# A nanobody against a DUF2199 domain

The site on this DUF2199 domain-containing protein from Labilithrix poses a problem of mixed chemistry. Aromatic and aliphatic side chains lie among acidic loops and basic residues, so a binder has to cover greasy surface without stranding charges. Any gain, loss or preservation of binding described here is computed rather than measured, as is every structure.

Target sequence: MAFRCTACDADHEALPDLGMRAPDPYLAVPEDERAARTTFSEDRCTVEDDDGVHYFVRGVLYIPIHGQDEPFGLGVWVSQSRTNYERYERNEDMEPTFGWLVNRIGHYAEDTLLLKTRVHFHGGTSRPTFELEPTAHPLALDQRCGISLARAWEIVHRYLPN

Starting nanobody: QVQLVESGGGLAKPGGSLRLSCVATGTDGRIVRAGWYRQAPGKDRELVAEINIFRLTLYADSVKGRFTISRDDAKNAVYLQMSDLKSEDTAVYYCNIGMPEDEDEFVPQSSYWGQGTRVTVSS

Predicted structure:
């Protein structure tokens, strides 16, 4: 194995650095409409459509790796109610909330959009973490059961050319 | 109780168009996910198109570029615009709608099926 899982606390270079750039609803807005219809930052996003405003937060979906202390981390986006989004924005203490996964994750054959998550907030500058509802969906199974290190690198190589 | 009213099916010629409608009544709930499925004689039911609360869509490869799914939340309605119809599009089309039982709760969505509307494409 050419790659080491050397996840460290200071780790933009660590194995779990793989993530979705933005929520799929944001990416679906034509680029020339984004300034009028969206707000977007590293960890929060809003999208306006004819039905109103939708709210999204970025966090990490951790998947255990067999035989490793450090999990595989996948940066993804989930929905939040307006109330919970605003509480997060104000850095309030929060009990876990509900959110729908809003990324179509291409290395899963079954569609990942609208998988249900429990959203855990950790305060400060820590990103939320996501716990998938324990269904038979392959992503939910991977989170519950873990994946091999070889599988984790296979996923990373899909998104990183080298 | 929730009832789905499907309409817009019928007979079309190849190259023609039809617009299917599915209206949910008996609820104040919001459509979280909706789709059109079809079943041709002797075949399994297959997904045709799906749309969710964020207006993200998914289409079967066989209909991409020809069919468009859309929604009108004021009417609790879901539409399938079918264009450039082909004989292989002949099937019974079923609407499927998911609605949440409670806002922001970790509860199952209720799922509802229409009775089906027949689409026949023939010369």
């Amino acid at each position: 194995m050419a790659f080491r899982c050397t996840a460290c606390d200071a780790d933009h270079e660590a194995l779990p650095d793989l993530g979705m750039r933005a929520p799929d609803p944001y990416l679906a807005v034509p680029e020339d409409e984004r300034a009028a219809r969206t707000t977007f930052s590293e960890d929060r996003c809003t999208v306006e459509d004819d039905d109103g405003v939708h709210y999204f937060v970025r966090g990490v979906l951790y998947i255990p790796i067999h035989g490793q202390d450090e999990p595989f981390g996948l940066g993804v986006w989930v929905s939040q109610s307006r109330t919970n989004y605003e509480r997060y924005e104000r850095n309030e203490d929060m009990e876990p909330t509900f959110g729908w996964l809003v990324n179509r994750i291409g290395h899963y054959a079954e569609d990942t959009l609208l998988l249900k998550t429990r959203v855990h907030f950790h305060g400060g500058t820590s990103r939320p973490t996501f716990e998938l509802e324990p269904t038979a969906h392959p992503l939910a199974l991977d989170q519950r059961c873990g994946i091999s290190l070889a599988r984790a690198w296979e996923i990373v190589h899909r998104y990183l050319p080298n | 109780q929730v009832q789905l009213v499907e309409s817009g099916g019928g007979l079309a010629k190849p190259g023609g168009s039809l617009r299917l409608s599915c209206v949910a009544t008996g609820t104040d709930g919001r459509i979280v996910r909706a789709g059109w499925y079809r079943q041709a004689p002797g075949k399994d039911r297959e997904l045709v198109a799906e749309i969710n609360i964020f207006r993200l869509t998914l289409y079967a490869d066989s209909v991409k570029g020809r069919f468009t799914i859309s929604r009108d939340d004021a009417k609790n309605a879901v539409y399938l615009q079918m264009s450039d119809l082909k004989s292989e599009d002949t099937a019974v089309y079923y609407c499927n709608i998911g609605m949440p039982e409670d806002e922001d709760e970790f509860v199952p969505q209720s799922s509802y099926w229409g009775q089906g509307t027949r689409v026949t494409v023939s010369s």

Numbering is sequential along each chain, with no antibody scheme applied. Edits are always in the binder, and each round builds on the current lead, the best design so far.

## Around target W100 and L114

Round 1 sets R30K/V32N/I53N/L58E against the starting design, and its predicted binding is far inferior. No reliable pose emerges. In CDR1, V32 had rested on target W100, while the other edited residues only grazed the target. Asparagines at 32 and 53 may be too polar beside that indole, though the edits cannot be separated.

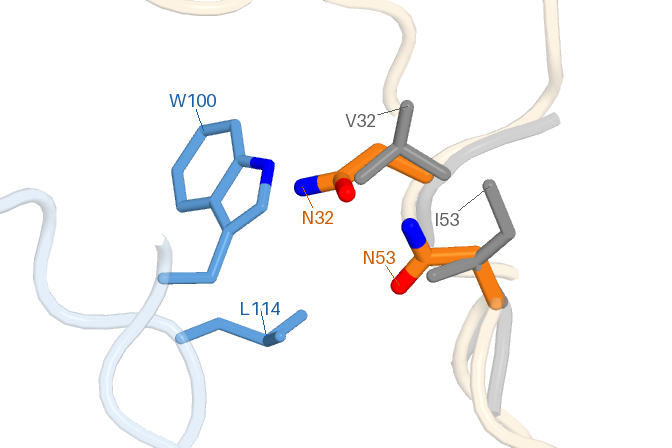
V32N and I53N near target W100 and L114, with old side chains gray, new ones orange and target residues blue. These views use one predicted model apiece and draw its polar contacts as dashes; the text follows the consensus of the predictions, so the two can differ.

Here is the call for E105S in round 2: predicted binding is sharply down. The model cannot place the variant with confidence. Binder E105, in CDR3, had no stable target contact, so the contacts do not explain the loss.

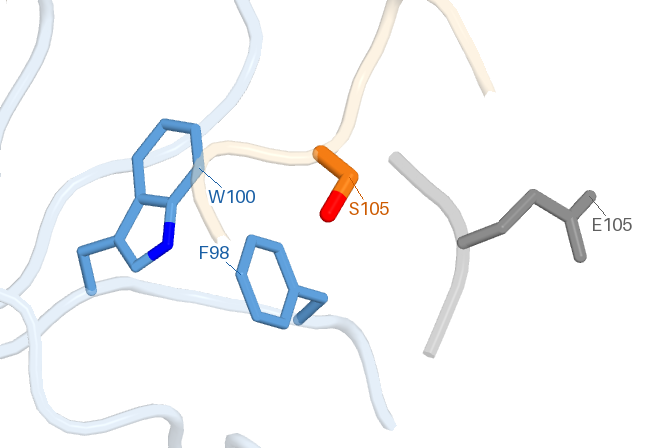
E105S laid onto the earlier pose, near target F98 and W100.

Round 3 puts I53L on the binder, with predicted affinity about matched to the current lead. In CDR2, isoleucine skimmed target D49, H54 and W100, whereas leucine settles against target L114. Binder R33 loses its packing on L114, and R55 gains some on target D49. The exchanges seem to cancel, and the starting design stays.

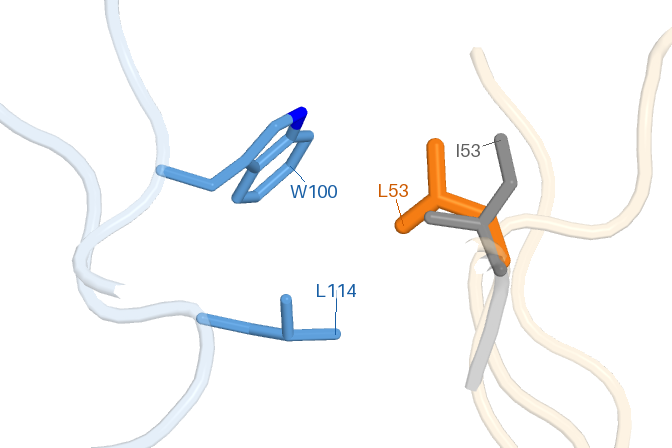
I53L beside target W100 and L114.

## CDR2, the acidic loop and the neighbouring loops

Round 4 brings a binder carrying F54M/R55S/T57A, which is predicted to underperform the current lead badly. It has no dependable pose. Binder F54 had nestled among target P25, H54, F56, W100, V102 and L114, and a flexible methionine may fill that pocket poorly. Serine also gives up the R55 salt bridge to target D51, so the blame cannot be assigned.

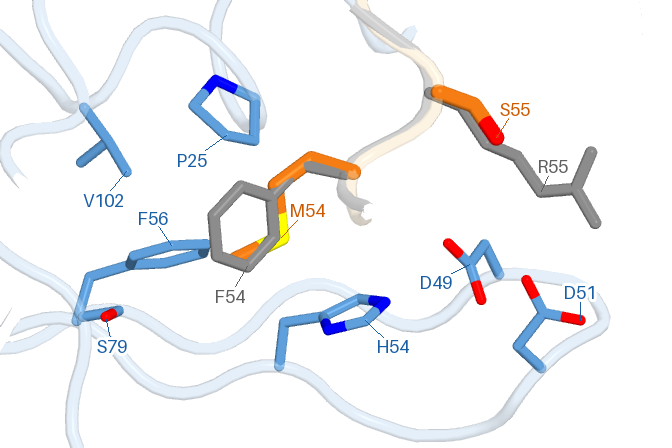
F54M and R55S laid onto the earlier pose, near target P25, D51, H54 and F56.

In round 5, V32Y/R33D/F106K is expected to weaken binding greatly. No convincing complex forms. Binder V32 had touched target W100, R33 had hydrogen-bonded to the backbone of target L113, and F106 in CDR3 had lain across target F98, T117 and R118. Replacing that ring with a positive charge beside R118 is one plausible cost.

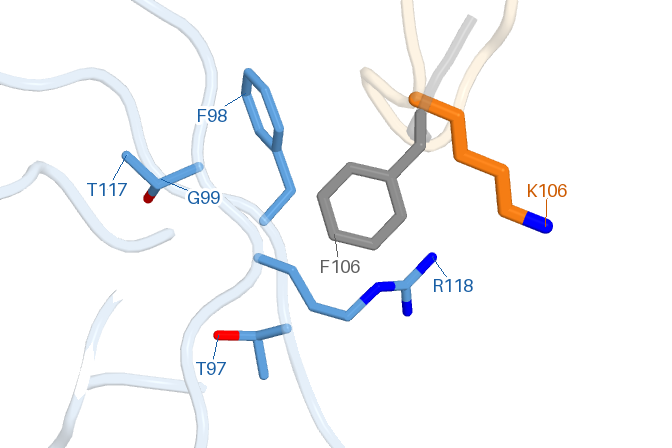
F106K laid onto the earlier pose, near target F98, T117 and R118.

Were the binder to take on R55Y/T57R/L58I in round 6, the predicted result would be a large loss of binding. The pose becomes uncertain. Tyrosine cannot reproduce the salt bridge to target D51, and arginine at 57 may bring like charge toward target R104. Neither cause is isolated.

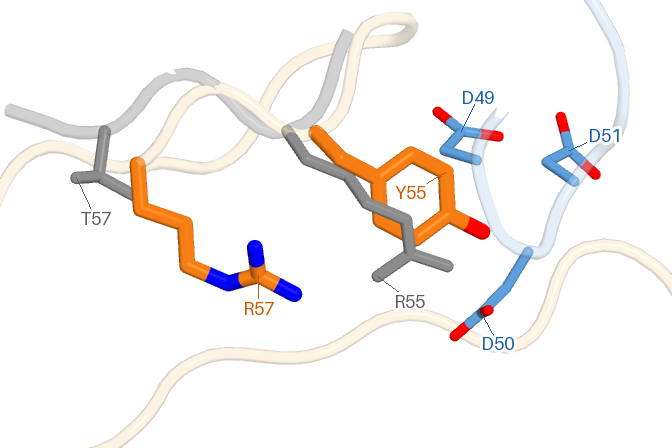
R55Y and T57R near target D49, D50 and D51.

## The hydrophobic face and its charged rim

Round 7 sets N52L/I53L/Q109D against the current lead, and its predicted binding is superior. Binder N52 had met target L114, and leucine covers both L113 and L114, a natural match of aliphatic groups. L53 lies on target W100 and L114. In CDR3, D109 turns a glancing contact with target K116 into a salt bridge.

Elsewhere, binder R55 gains packing on target D49 and F106 on target P134, while R33 loses its packing on L114. Since I53L alone was neutral, the gain probably needs at least one of the other edits. All three are carried forward.

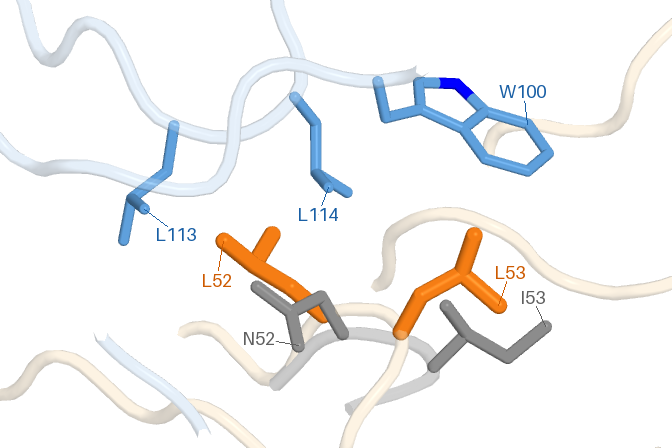
N52L and I53L against target W100, L113 and L114.

Here is the call for F54P/F106L/V107Y in round 8: predicted binding is far down. No trustworthy pose remains. Both phenylalanines had made broad contacts, F54 in its pocket and F106 around target T117 and R118, and their replacements offer less surface. Tyrosine may also crowd the spot where V107 makes a backbone hydrogen bond to target K116.

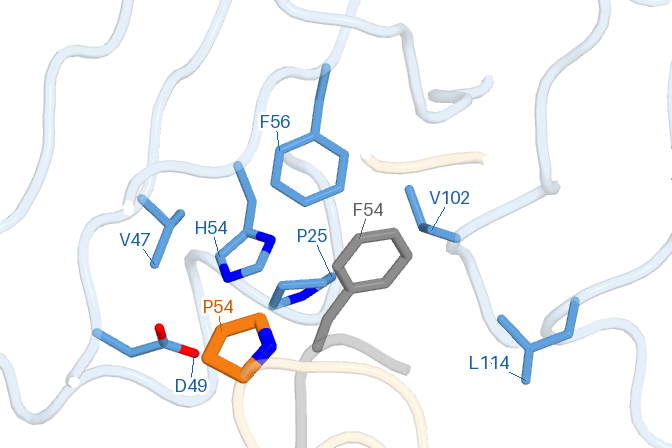
F54P among target P25, H54, F56, V102 and L114.

Round 9 puts R30K/R55N/L58R on the binder, with predicted affinity roughly matched to the current lead, which is kept. Binder R55 had formed salt bridges with target D49 and D51, and asparagine substitutes a hydrogen bond to D49. K30 makes no lasting contact, and R58 sits near the like charge of target R104. A neutral hydrogen-bond donor therefore appears workable at 55, at least in this combination.

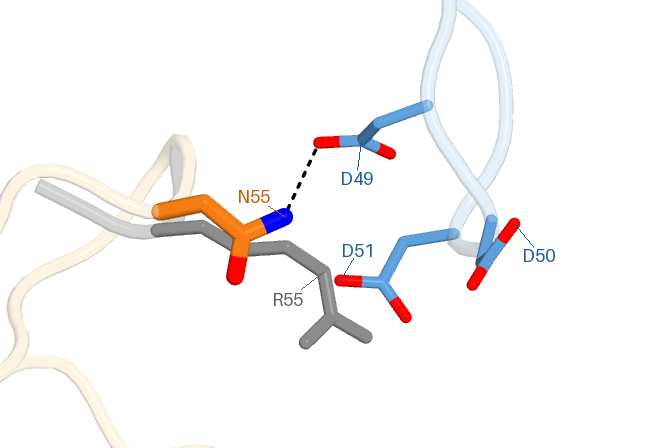
R55N beside target D49, D50 and D51.

Round 10 brings a binder carrying L53T/T57H/D109E, which is predicted to underperform the current lead. T53 still meets target W100 and L114, but with a smaller, more polar side chain, and H57 brushes target R104 as threonine did. E109 loses the salt bridge to target K116 despite keeping the charge, which suggests that geometry matters there. The decline may be shared among the edits.

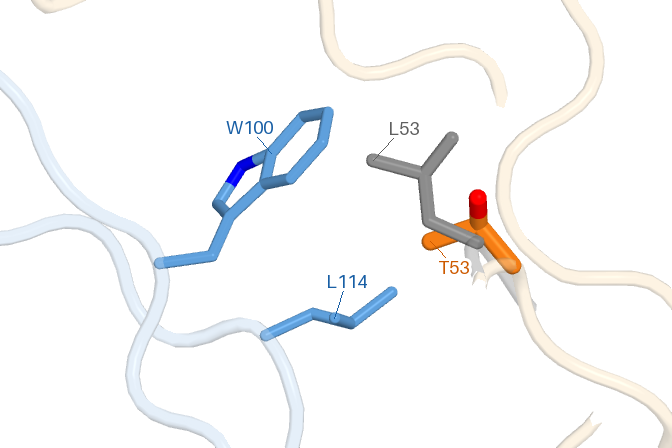
L53T against target W100 and L114.

In round 11, F54W/R55I/L56M/T57V is expected to weaken binding severely. The model finds no secure placement. Tryptophan may be too bulky for the pocket that held binder F54, and isoleucine offers target D49 and D51 no polar partner. Methionine also alters position 56, where leucine had rested on target D24, P25 and L113.

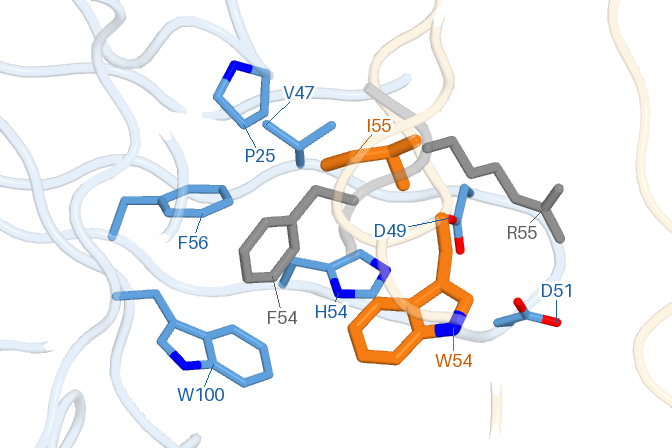
F54W and R55I near target P25, D49, D51, H54 and F56.

Were the binder to take on L53G in round 12, the model would predict a steep loss of binding. This edit alone leaves no credible pose. Glycine removes the side chain that covered target W100 and L114, and may loosen CDR2. Position 53 seems to need hydrophobic bulk, consistent with the poor showing of the asparagine and threonine variants.

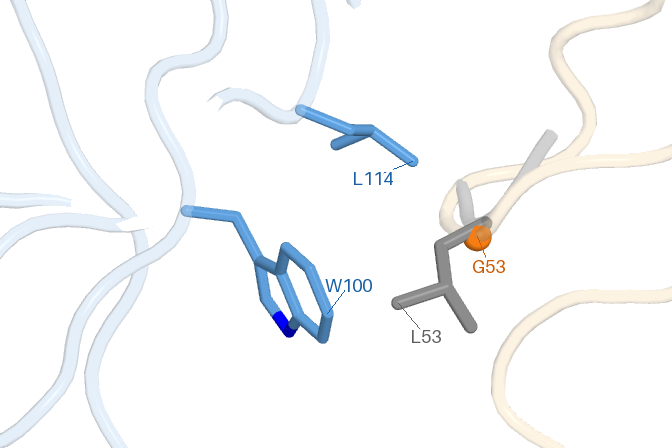
L53G beside target W100 and L114.

## CDR3 and CDR2 along the target's strands

Round 13 sets V107G against the current lead, and its predicted binding is superior. Glycine keeps the backbone hydrogen bond to target K116 and adds one to target E133. The backbone of binder E105 now bonds to K116 too, and F54 regains target W100, although F106 leaves target P134. Shedding the branched side chain probably lets the main chain fit more closely. V107G is carried forward.

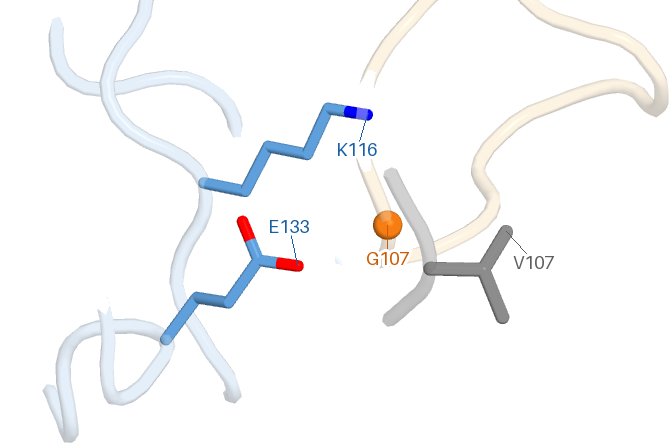
V107G near target K116 and E133.

Here is the call for T57V in round 14: predicted binding is essentially flat. Threonine only grazed target R104, and the similarly shaped valine has no persistent contact. The hydroxyl appears to contribute little, and the current lead is unchanged.

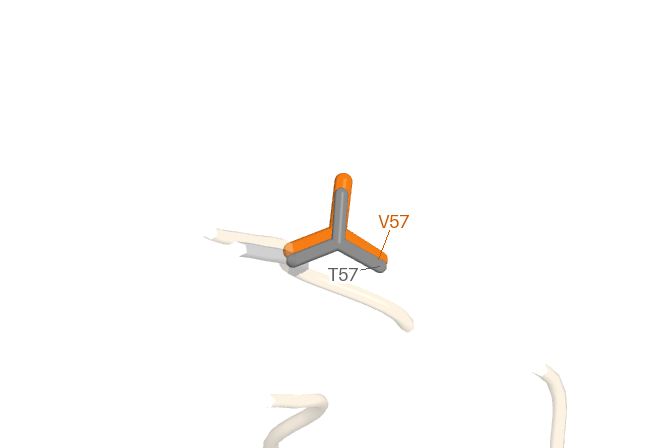
T57V, with no target residue close enough to be drawn.

Round 15 puts L58N/P100T/E103L/E105S on the binder, with predicted affinity increased relative to the current lead. Binder E103 had no steady partner, whereas L103 makes a backbone hydrogen bond to target W100. S105 skims target F98 and loses the backbone bond to K116, and G107 loses its bond to target E133. N58 remains marginal and T100 makes no stable contact.

Removing glutamates near an aromatic surface may ease its burial, but E105S alone was very damaging in round 2, so any benefit must depend on context. No edit can take sole credit, and all four are carried forward.

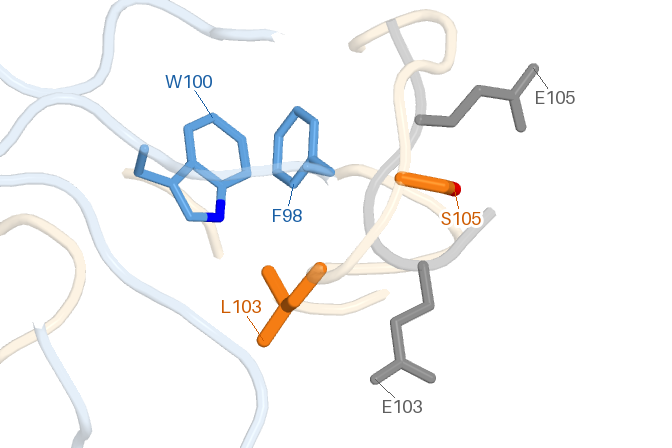
E103L and E105S near target F98 and W100.

Round 16 brings a binder carrying F54Q, which is predicted to underperform the current lead by a wide margin. Phenylalanine had filled the pocket lined by target P25, H54, F56, S79, W100, V102 and L114. Glutamine only brushes target D49 and H54, and the pose shifts. This isolated edit suggests that the ring anchors the binder, in keeping with every earlier replacement there.

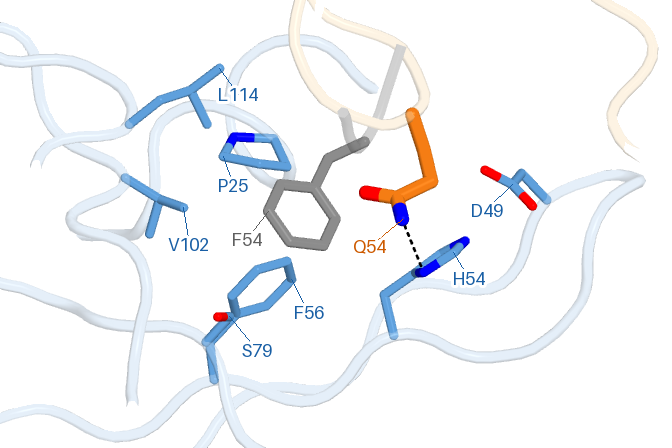
F54Q near target P25, D49, H54, F56 and L114.

In round 17, L56F/S105N/F106I is expected to weaken binding. The new phenylalanine at 56 keeps the contacts with target D24, P25 and L113, and N105 stays marginal. I106 retains target F98, K116 and E133 but loses T117 and R118. Its shorter reach is the likeliest cost, apparently not offset by binder E50 escaping the like charge of target D111.

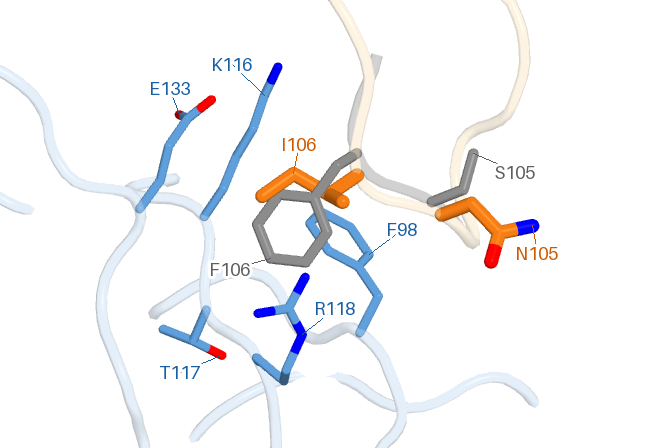
F106I and S105N near target F98, K116, T117, R118 and E133.

Were the binder to take on L103W/S105Y/D109M in round 18, the predicted result would be a loss of binding. W103 leans on target W100 but gives up the backbone hydrogen bond, Y105 only skims target F98 and K116, and M109 forfeits the salt bridge to K116. Binder F106 regains target P134 and G107 regains E133, yet these contacts do not seem to repay the lost polar pairings.

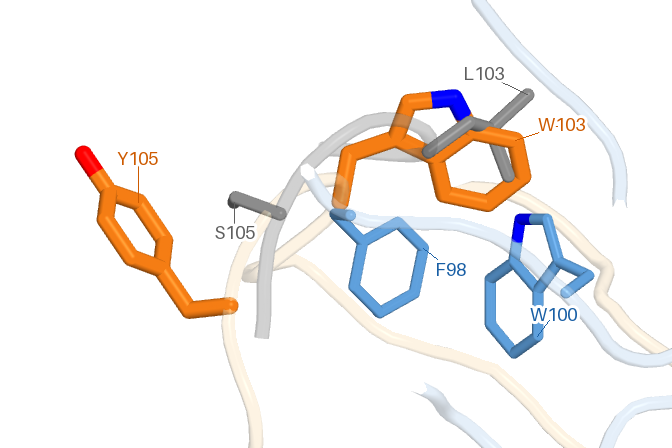
L103W and S105Y near target F98 and W100.

## What this target wants

The best design comes from round 15 and carries N52L/I53L/L58N/P100T/E103L/E105S/V107G/Q109D. It has a confidently modelled interface and is predicted to bind far better than the start.

Final sequence: QVQLVESGGGLAKPGGSLRLSCVATGTDGRIVRAGWYRQAPGKDRELVAEILLFRLTNYADSVKGRFTISRDDAKNAVYLQMSDLKSEDTAVYYCNIGMTEDLDSFGPDSSYWGQGTRVTVSS

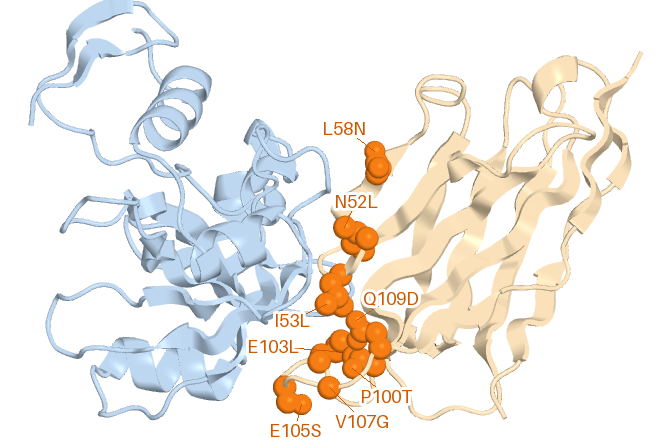
The whole final complex, with the target pale blue, the binder pale orange and side chains that differ from the start as orange spheres.

The predictions favor a hydrophobic CDR2, with phenylalanine at 54 in the pocket and a sizeable aliphatic residue at 53 over target W100 and L114. Leucines at 52 and 56 and valine at 32 extend that cover. Facing target D49 and D51, position 55 suits arginine and can tolerate asparagine.

In CDR3, they favor phenylalanine at 106 across target F98 and R118, glycine at 107 for backbone bonding to target K116, and aspartate at 109 to pair with that lysine. Leucine at 103 accompanies a backbone bond to target W100, though it, like the choices at 106 and 109, was tested only alongside other edits.

The predictions argue against replacing binder F54, making 53 small or polar, trading away the ring at 106, or swapping D109 even for glutamate. They also caution against assuming that a residue without contacts, such as the original E105, is free to change on its own.